Researcher: The target is an aspartate aminotransferase from Alphaproteobacteria, and the design is a 90-residue minibinder.

Target sequence: MQSRNSPLSPEIWLSDLFASKAVQQGAVIRRKARDVERFAGMDAFLREIDRRGYQVVENSGQLVIFCNRAPLRWLTPPPISSKEIGQKSFKDFARPDAP

Starting binder: HYYEADVTVKFDKDKNELTVTLELGDEKKTKTVSADDLYDLDDDGDPELSLSDALYAIELLGLDFEVESFEKYIDDDGFQTYKFKIKILN

The predicted pose of the binder on its target:
């Protein structure tokens, strides 16, 4: 993985993102995955997300970032891809959440 | 060679527009673009001018640049503003 042709360091970009008002307020924000890769690198971004206990999903090239520690609930089942159909297991389907 | 310049990016949320002003020596260039094309953040509350959107707005000037420093503030008219000091690369 080489240069992302970014005009500033990933550390400065990430610092600005997580200092934003929306993040400080625990909001749900969106960023293009391509921009996160360009300015921060996905690995560094995901490590910071994980360190903060946040969650992120990607849809159609956009990252939806939940800047809080509230658990997510998937209210509709996600579509099953052809790849996932072949790997479905009984344990995964019947496993309840702890406590 | 590097040329140092100041760039201000202002966000008018009522018009959904970004205004980029480049000051290089005695030259001043201003460009206004729709934030629809650059705004990749959906902030459910009060939209915030992101650093990424500000940087893309500067890139629309067609410059090859590096950021030396920047600050974010609300200007006298109430516009969210990034002010950059940049080096323009040849």
């Amino acid at each position: 993985m080489q240069s992302r042709n970014s005009p500033l360091s990933p550390e400065i970009w990430l610092s600005d993102l997580f200092a934003s008002k929306a993040v400080q307020q625990g909001a749900v924000i969106r960023r293009k995955a391509r921009d996160v890769e360009r300015f921060a690198g996905m690995d560094a971004f995901l490590r910071e997300i994980d360190r903060r206990g946040y969650q992120v999903v990607e849809n159609s090239g956009q990252l939806v970032i939940f800047c809080n520690r509230a658990p997510l609930r998937w209210l509709t089942p996600p579509p099953i891809s052809s790849k996932e159909i072949g790997q479905k297991s009984f344990k995964d389907f019947a496993r309840p959440d702890a406590p | 060679h590097y040329y140092e310049a100041d760039v201000t990016v202002k966000f008018d949320k009522d018009k959904n527009e970004l205004t980029v002003t480049l000051e290089l020596g005695d030259e001043k260039k201003t460009k206004t673009v729709s934030a629809d094309d650059l705004y990749d953040l959906d902030d459910d509350g009060d939209p915030e001018l992101s650093l990424s959107d500000a940087l893309y707005a500067i890139e629309l000037l067609g410059l090859d640049f590096e950021v030396e420093s920047f600050e974010k503030y609300i200007d006298d008219d109430g516009f969210q503003t990034y002010k950059f000091k940049i080096k323009i690369l040849n």

Where do they meet?

Modeller: The site combines a hydrophobic patch, including target Pro7, Ile12, Trp13 and Phe39, with charged Asp16, Asp35 and Arg38. The binder covers it mainly with its first helix and fourth strand. All structures and binding effects described here are computed by a prediction model, not measured in a laboratory.

Researcher: What does p.Ser52Tyr/p.Leu55Ile/p.Tyr56Asn do in the helix?

Modeller: Predicted affinity is far lower. Originally, binder Ser52 and Tyr56 hydrogen-bond to target Trp13 and Asp35 respectively, and join Leu55 against target Phe39. The variant has no reliable placement, so the damage cannot be traced to one mutation.

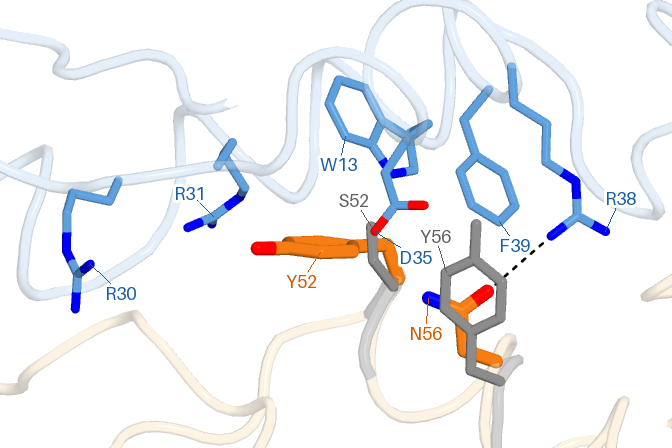
Binder mutations p.Ser52Tyr/p.Tyr56Asn near target Trp13, Asp35 and Phe39, with old side chains gray, new ones orange and target residues blue. In every panel, a dashed line is a polar contact in that particular model; only those that persist from model to model count as bonds in the text.

Researcher: And p.Phe65Leu, in the fourth strand?

Modeller: It gives a predicted loss. Leucine still touches target Pro7, but binder Leu55 leaves that proline, and packing shifts toward target Leu8. The broader aromatic ring may hold this target loop in a better position.

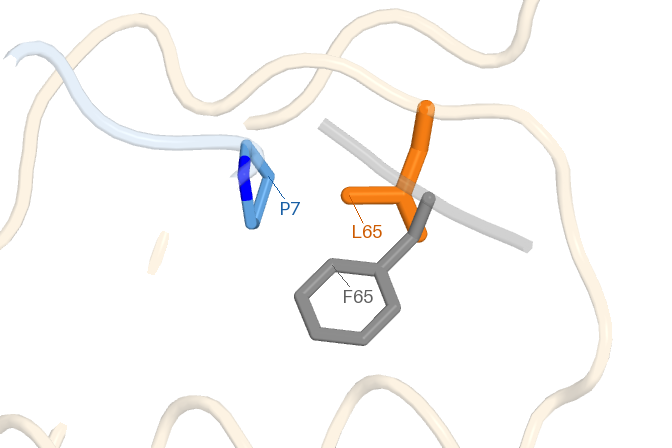
Binder mutation p.Phe65Leu beside target Pro7.

Researcher: How does p.Ser50Tyr/p.Leu55Glu/p.Tyr82Lys fare?

Modeller: The predicted loss is large, and the binding arrangement becomes uncertain. Binder Leu55 lay against target Pro7 and Phe39, where a charge is plausibly costly. However, the variant also enlarges loop residue 50 and replaces fifth-strand Tyr82, which hydrogen-bonded to target Asp16.

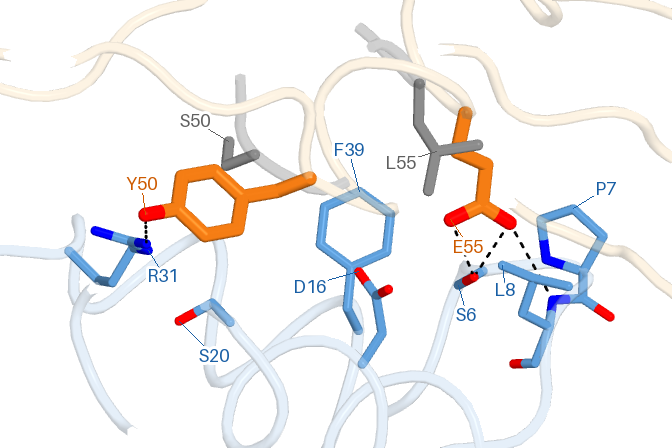
Binder mutations p.Leu55Glu/p.Ser50Tyr with target Pro7, Arg31 and Phe39.

Researcher: What about p.Leu41Ile/p.Tyr56Met/p.Phe70Trp?

Modeller: Predicted affinity is much lower, with no dependable complex to inspect. Methionine lacks the hydroxyl that binder Tyr56 offered target Asp35, and tryptophan may crowd the space Phe70 filled against target Ile12 and Asp16. Binder Leu41 made only glancing contact.

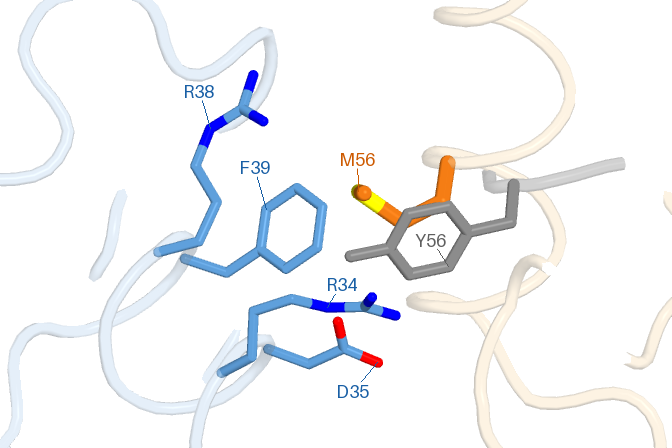
Binder mutation p.Tyr56Met near target Asp35, Arg38 and Phe39.

Researcher: What happens with p.Ser50Thr, in the loop before the helix?

Modeller: Predicted affinity is higher, and this becomes the current lead. Threonine, like serine, only grazes target Arg31, but binder Asp42 gains a salt bridge to that arginine. The branched side chain may help indirectly by steadying the loop.

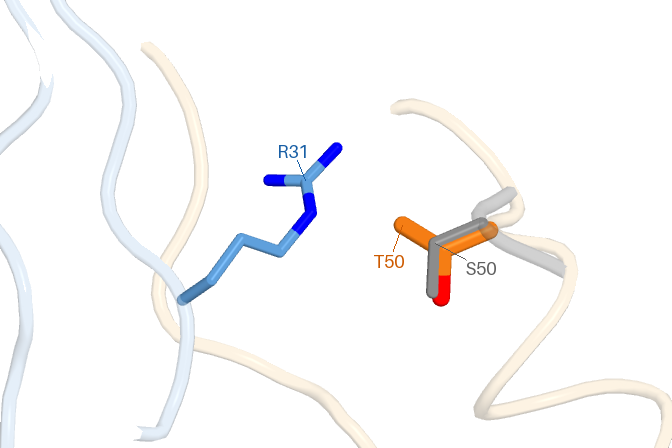
Binder mutation p.Ser50Thr beside target Arg31.

Researcher: On that lead, what does p.Leu41Gln/p.Asp43Val/p.Ser52Met give?

Modeller: A large predicted loss, without a convincing docked structure. Binder loop residues 41 and 43 had little contact to lose, whereas Ser52 hydrogen-bonded to target Trp13. Replacing that small hydroxyl group is a plausible cause, though it is not isolated here.

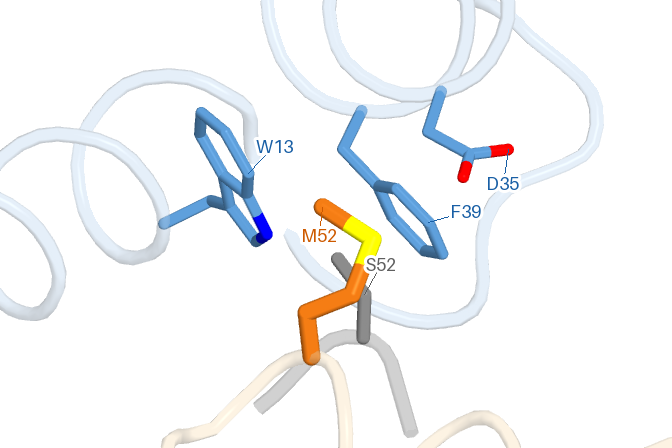
Binder mutation p.Ser52Met among target Trp13, Asp35 and Phe39.

Researcher: And p.Leu51Ala/p.Ser52Tyr/p.Tyr56Gln, all in the helix?

Modeller: Predicted affinity falls far below the lead's, and the binder finds no clear position. Alanine would give up much of binder Leu51's packing against target Trp13 and Asp16, while the other mutations replace the hydrogen-bond partners of target Trp13 and Asp35.

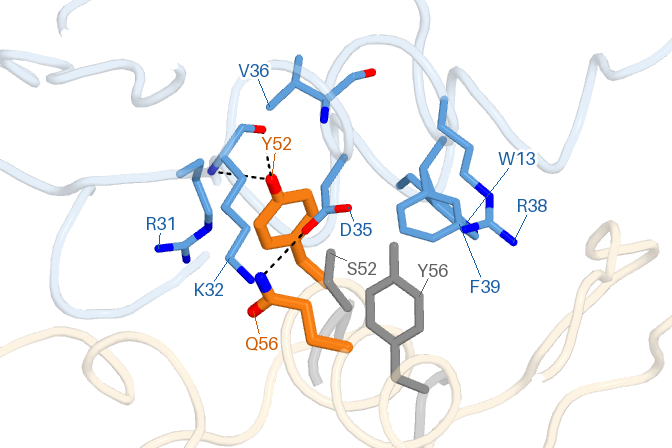
Binder mutations p.Ser52Tyr/p.Tyr56Gln with target Trp13, Asp35, Arg38 and Phe39.

Researcher: What does the loop mutation p.Asp43Asn do?

Modeller: It lowers predicted affinity. Aspartate had no stable contact, while asparagine hydrogen-bonds to the backbone of target Val28, and binder Leu41 pairs backbones with target Arg30. Meanwhile, binder Tyr82 loses its bond to target Asp16. New hydrogen bonds need not improve the interface as a whole.

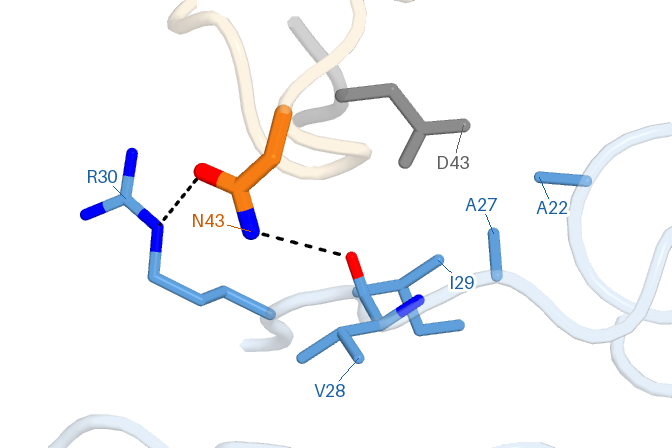
Binder mutation p.Asp43Asn near target Val28, Ile29 and Arg30.

Researcher: How about p.Leu18Ile/p.Leu41Tyr/p.Glu66Phe?

Modeller: Predicted affinity is about the same, so the lead stays. These positions hardly touch the target before or after. Changes elsewhere may cancel: binder Glu48 replaces Asp42 as the partner of target Arg31 and binder Asp37 bonds to target Lys32, but binder Phe70 leaves target Ile12 and binder Tyr82 releases target Asp16.

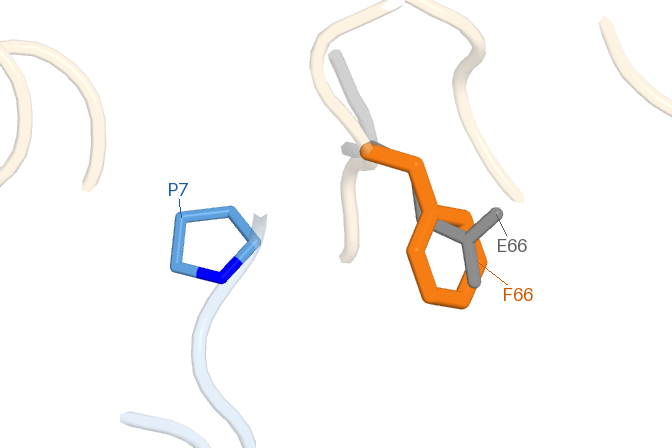
Binder mutation p.Glu66Phe beside target Pro7.

Researcher: What comes of p.Leu41Pro/p.Asp42Asn/p.Leu55Val?

Modeller: A predicted gain, making this the current lead. Valine keeps leucine's contacts with target Pro7 and Phe39. Binder Tyr39 now rests against target Arg30, which also gains a backbone hydrogen bond with binder Asp40. The salt bridge from binder residue 42 disappears, as does binder Tyr82's bond, so neither seems essential. Proline may help shape the loop, but the mutations share the credit.

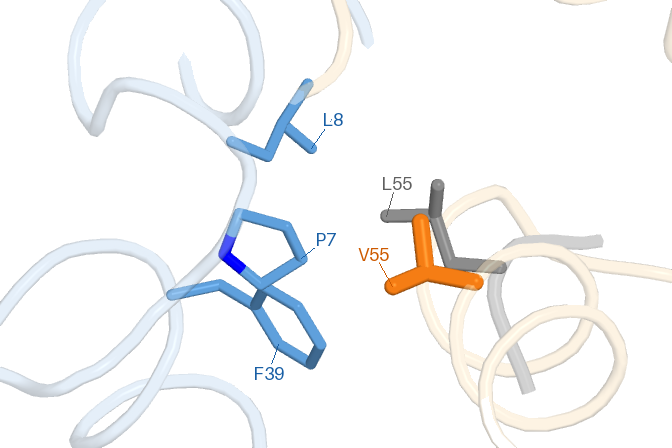
Binder mutation p.Leu55Val with target Pro7, Leu8 and Phe39.

Researcher: And p.Glu66Leu, on the fourth strand?

Modeller: Predicted affinity is essentially unchanged, and the mutation is not kept. Leucine settles against target Pro7, which glutamate only brushed, but extra hydrophobic contact here apparently adds little.

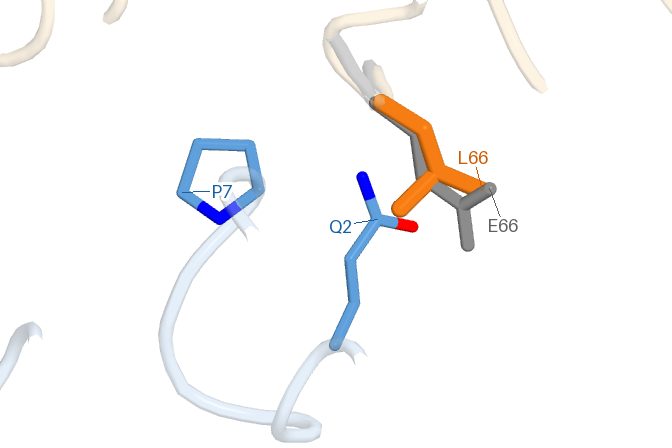
Binder mutation p.Glu66Leu near target Gln2 and Pro7.

Researcher: What is the result of p.Glu4Leu/p.Leu38Val/p.Asp43Asn?

Modeller: Predicted affinity is higher, and all three enter the current lead. Binder residues 4, in the first strand, and 38, in the loop, make no lasting target contact. Binder Asn43 hydrogen-bonds to target Arg30, which aspartate only skimmed. Binder Pro41 adds a backbone bond to target Arg31, and binder Asn42 meets target Ala22. Since p.Asp43Asn alone was unfavorable earlier, either the altered loop suits it better or its companions supply the gain.

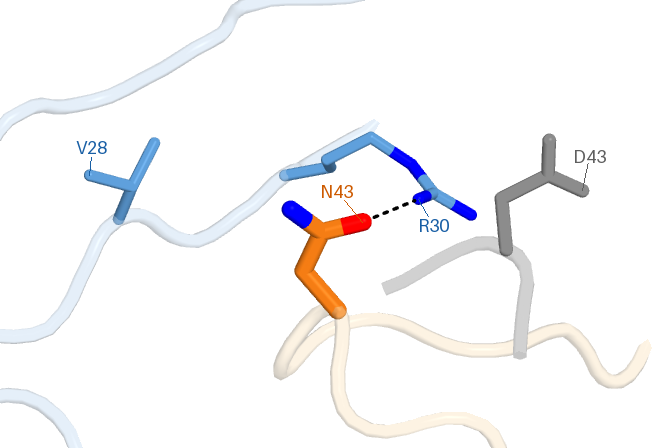
Binder mutation p.Asp43Asn near target Val28 and Arg30, with the old binder overlaid on the new pose.

Researcher: How does p.Val55Arg/p.Phe65Leu/p.Val67Met compare?

Modeller: It brings a large predicted loss, and no trustworthy pose. The replaced binder residues all contacted target Pro7, with Val67 doing so through a backbone hydrogen bond. Arginine probably suits this nonpolar patch poorly, and p.Phe65Leu was already unfavorable alone.

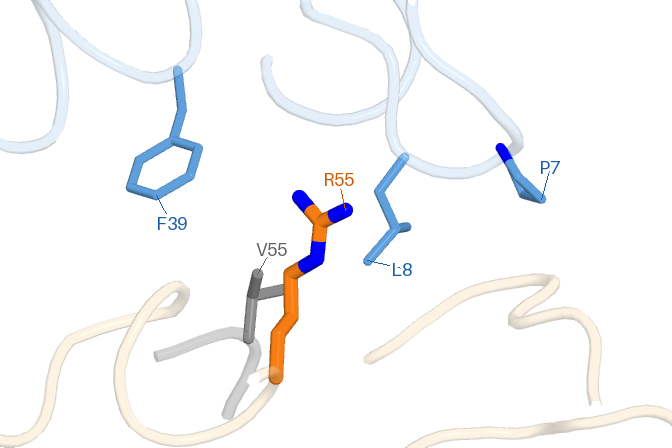
Binder mutation p.Val55Arg among target Pro7, Leu8 and Phe39.

Researcher: What about p.Ser52Arg/p.Val55Leu/p.Glu66Trp?

Modeller: Predicted affinity is far lower. Binder Arg52 forms a salt bridge with target Asp35, but loses serine's bond to target Trp13 and approaches the positive target Lys32. Although binder Leu55 and Trp66 add packing against target Leu8, the binder loop loses hydrogen bonds to target Arg30 and Lys32, which may matter more.

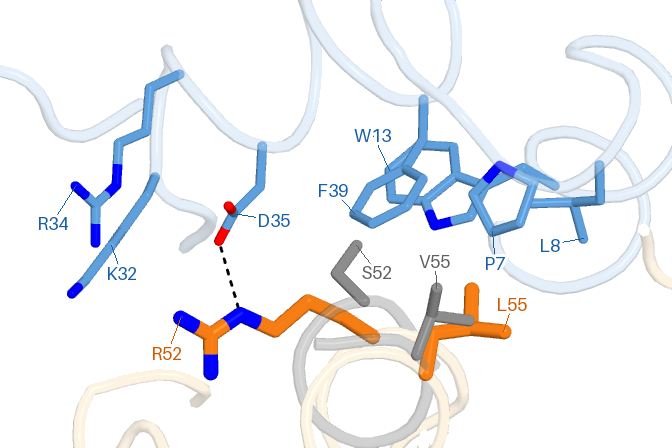
Binder mutations p.Ser52Arg/p.Val55Leu with target Leu8, Trp13, Lys32, Asp35 and Phe39.

Researcher: And p.Asn42Asp/p.Asn43Asp/p.Val55Leu, which restores starting residues?

Modeller: The predicted loss is large. Leucine touches target Pro7 and Phe39 just as valine does, so the visible damage lies in the loop. Binder residue 42 leaves target Ala22, and binder residues 39, 40, 41 and 43 lose their hydrogen bonds to target Arg30. Neutral amides may support this loop better than carboxylates, even beside an arginine.

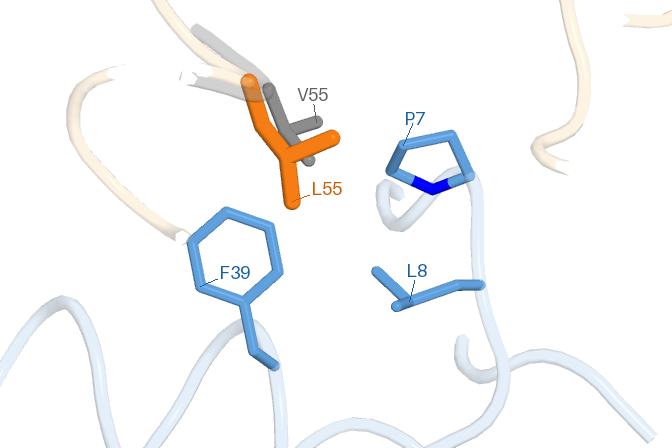
Binder mutation p.Val55Leu near target Pro7, Leu8 and Phe39.

Researcher: What does p.Tyr39Met do in the binder loop?

Modeller: Predicted affinity is lower. Tyrosine lay against target Arg30 and Lys32 and hydrogen-bonded to the Arg30 backbone. Methionine keeps no steady contact, and binder Pro41 loses its bond to target Arg31. This single mutation suggests that the tyrosine anchors the loop.

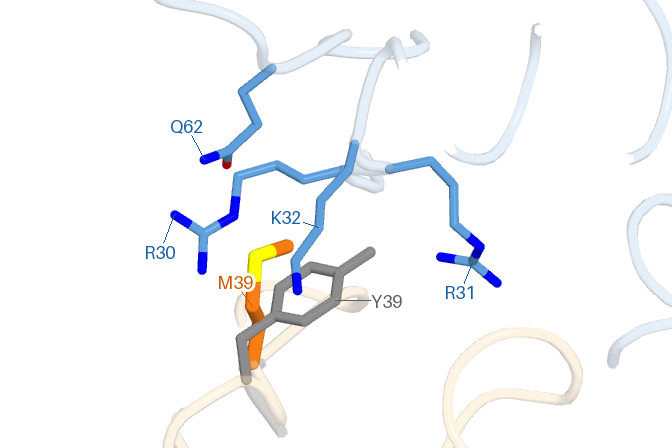
Binder mutation p.Tyr39Met with target Arg30, Arg31 and Lys32.

Researcher: How does the fourth strand respond to p.Phe65Leu/p.Val67Asn/p.Phe70Val?

Modeller: With a large predicted loss. The smaller binder residues 65 and 70 scarcely reach target Pro7 and Ile12, and residue 67 loses its backbone bond to that proline. Target Asp16 regains binder Tyr82 but loses a salt bridge with binder Lys72. The aromatic rings probably help seat the whole strand.

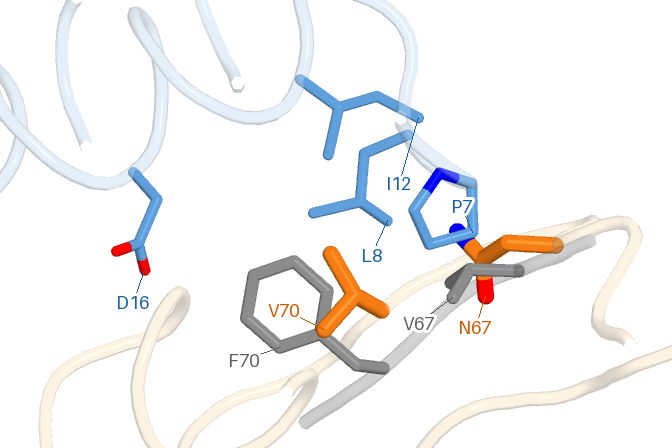
Binder mutations p.Val67Asn/p.Phe70Val near target Pro7, Leu8, Ile12 and Asp16.

Researcher: And p.Asn42Trp/p.Val55Phe/p.Phe70Tyr?

Modeller: Predicted affinity is much lower. Each mutation enlarges a contacting side chain, facing target Ala22, Pro7 and Phe39, and Ile12 and Asp16 respectively. Crowding is plausible, but the modelled complex is too uncertain to show it.

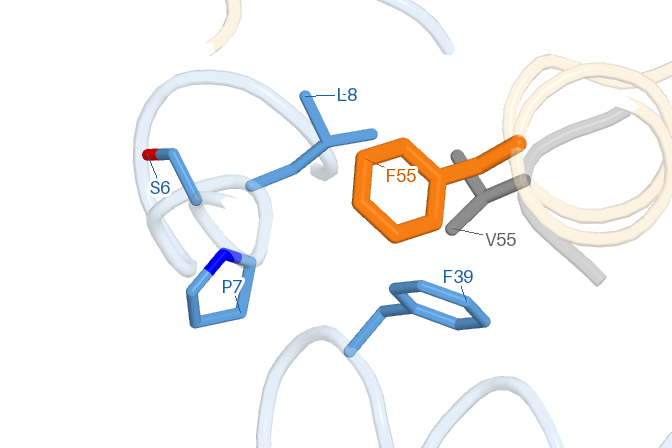
Binder mutation p.Val55Phe beside target Pro7, Leu8 and Phe39.

Researcher: Which design comes out best overall?

Modeller: The lead carrying p.Glu4Leu/p.Leu38Val/p.Leu41Pro/p.Asp42Asn/p.Asp43Asn/p.Ser50Thr/p.Leu55Val. Its predicted affinity is far higher than the starting design's, and its interface is modelled with confidence.

Final binder: HYYLADVTVKFDKDKNELTVTLELGDEKKTKTVSADDVYDPNNDGDPELTLSDAVYAIELLGLDFEVESFEKYIDDDGFQTYKFKIKILN

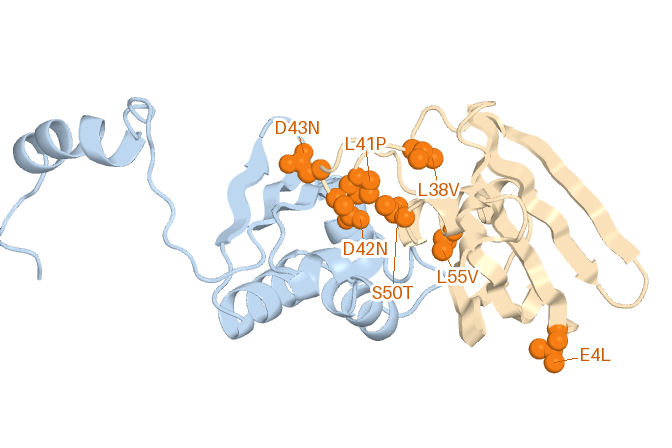
The whole final complex, with the target pale blue, the binder pale orange and side chains that differ from the start as orange spheres.

Researcher: What does this target want from a binder?

Modeller: The predictions favor a closely fitted helix. Binder Leu51 covers target Leu8 and Trp13, small polar Ser52 bonds to that tryptophan, and compact Val55 fits against target Pro7 and Phe39. Binder Tyr56 and Glu59 pair with target Asp35 and Arg38. On the fourth strand, they favor aromatic Phe65 and Phe70 against target Pro7 and Ile12, with binder Val67 bonding to the proline's backbone and binder Lys72 meeting target Asp16.

They also favor a loop that hydrogen-bonds along target Arg30 to Lys32, with binder Tyr39, Pro41, neutral Asn42 and Asn43, and Thr50 nearby. Single mutations support Tyr39, Thr50 and Phe65 most directly, while the other preferences rest on combined mutations or contacts alone.

The predictions argue against bulk at binder position 52, charge or a large ring at 55, and giving up the aromatics at 39, 56, 65 and 70. Extra hydrophobic surface at 66 shows no predicted benefit, and any new contact should be weighed against what it displaces.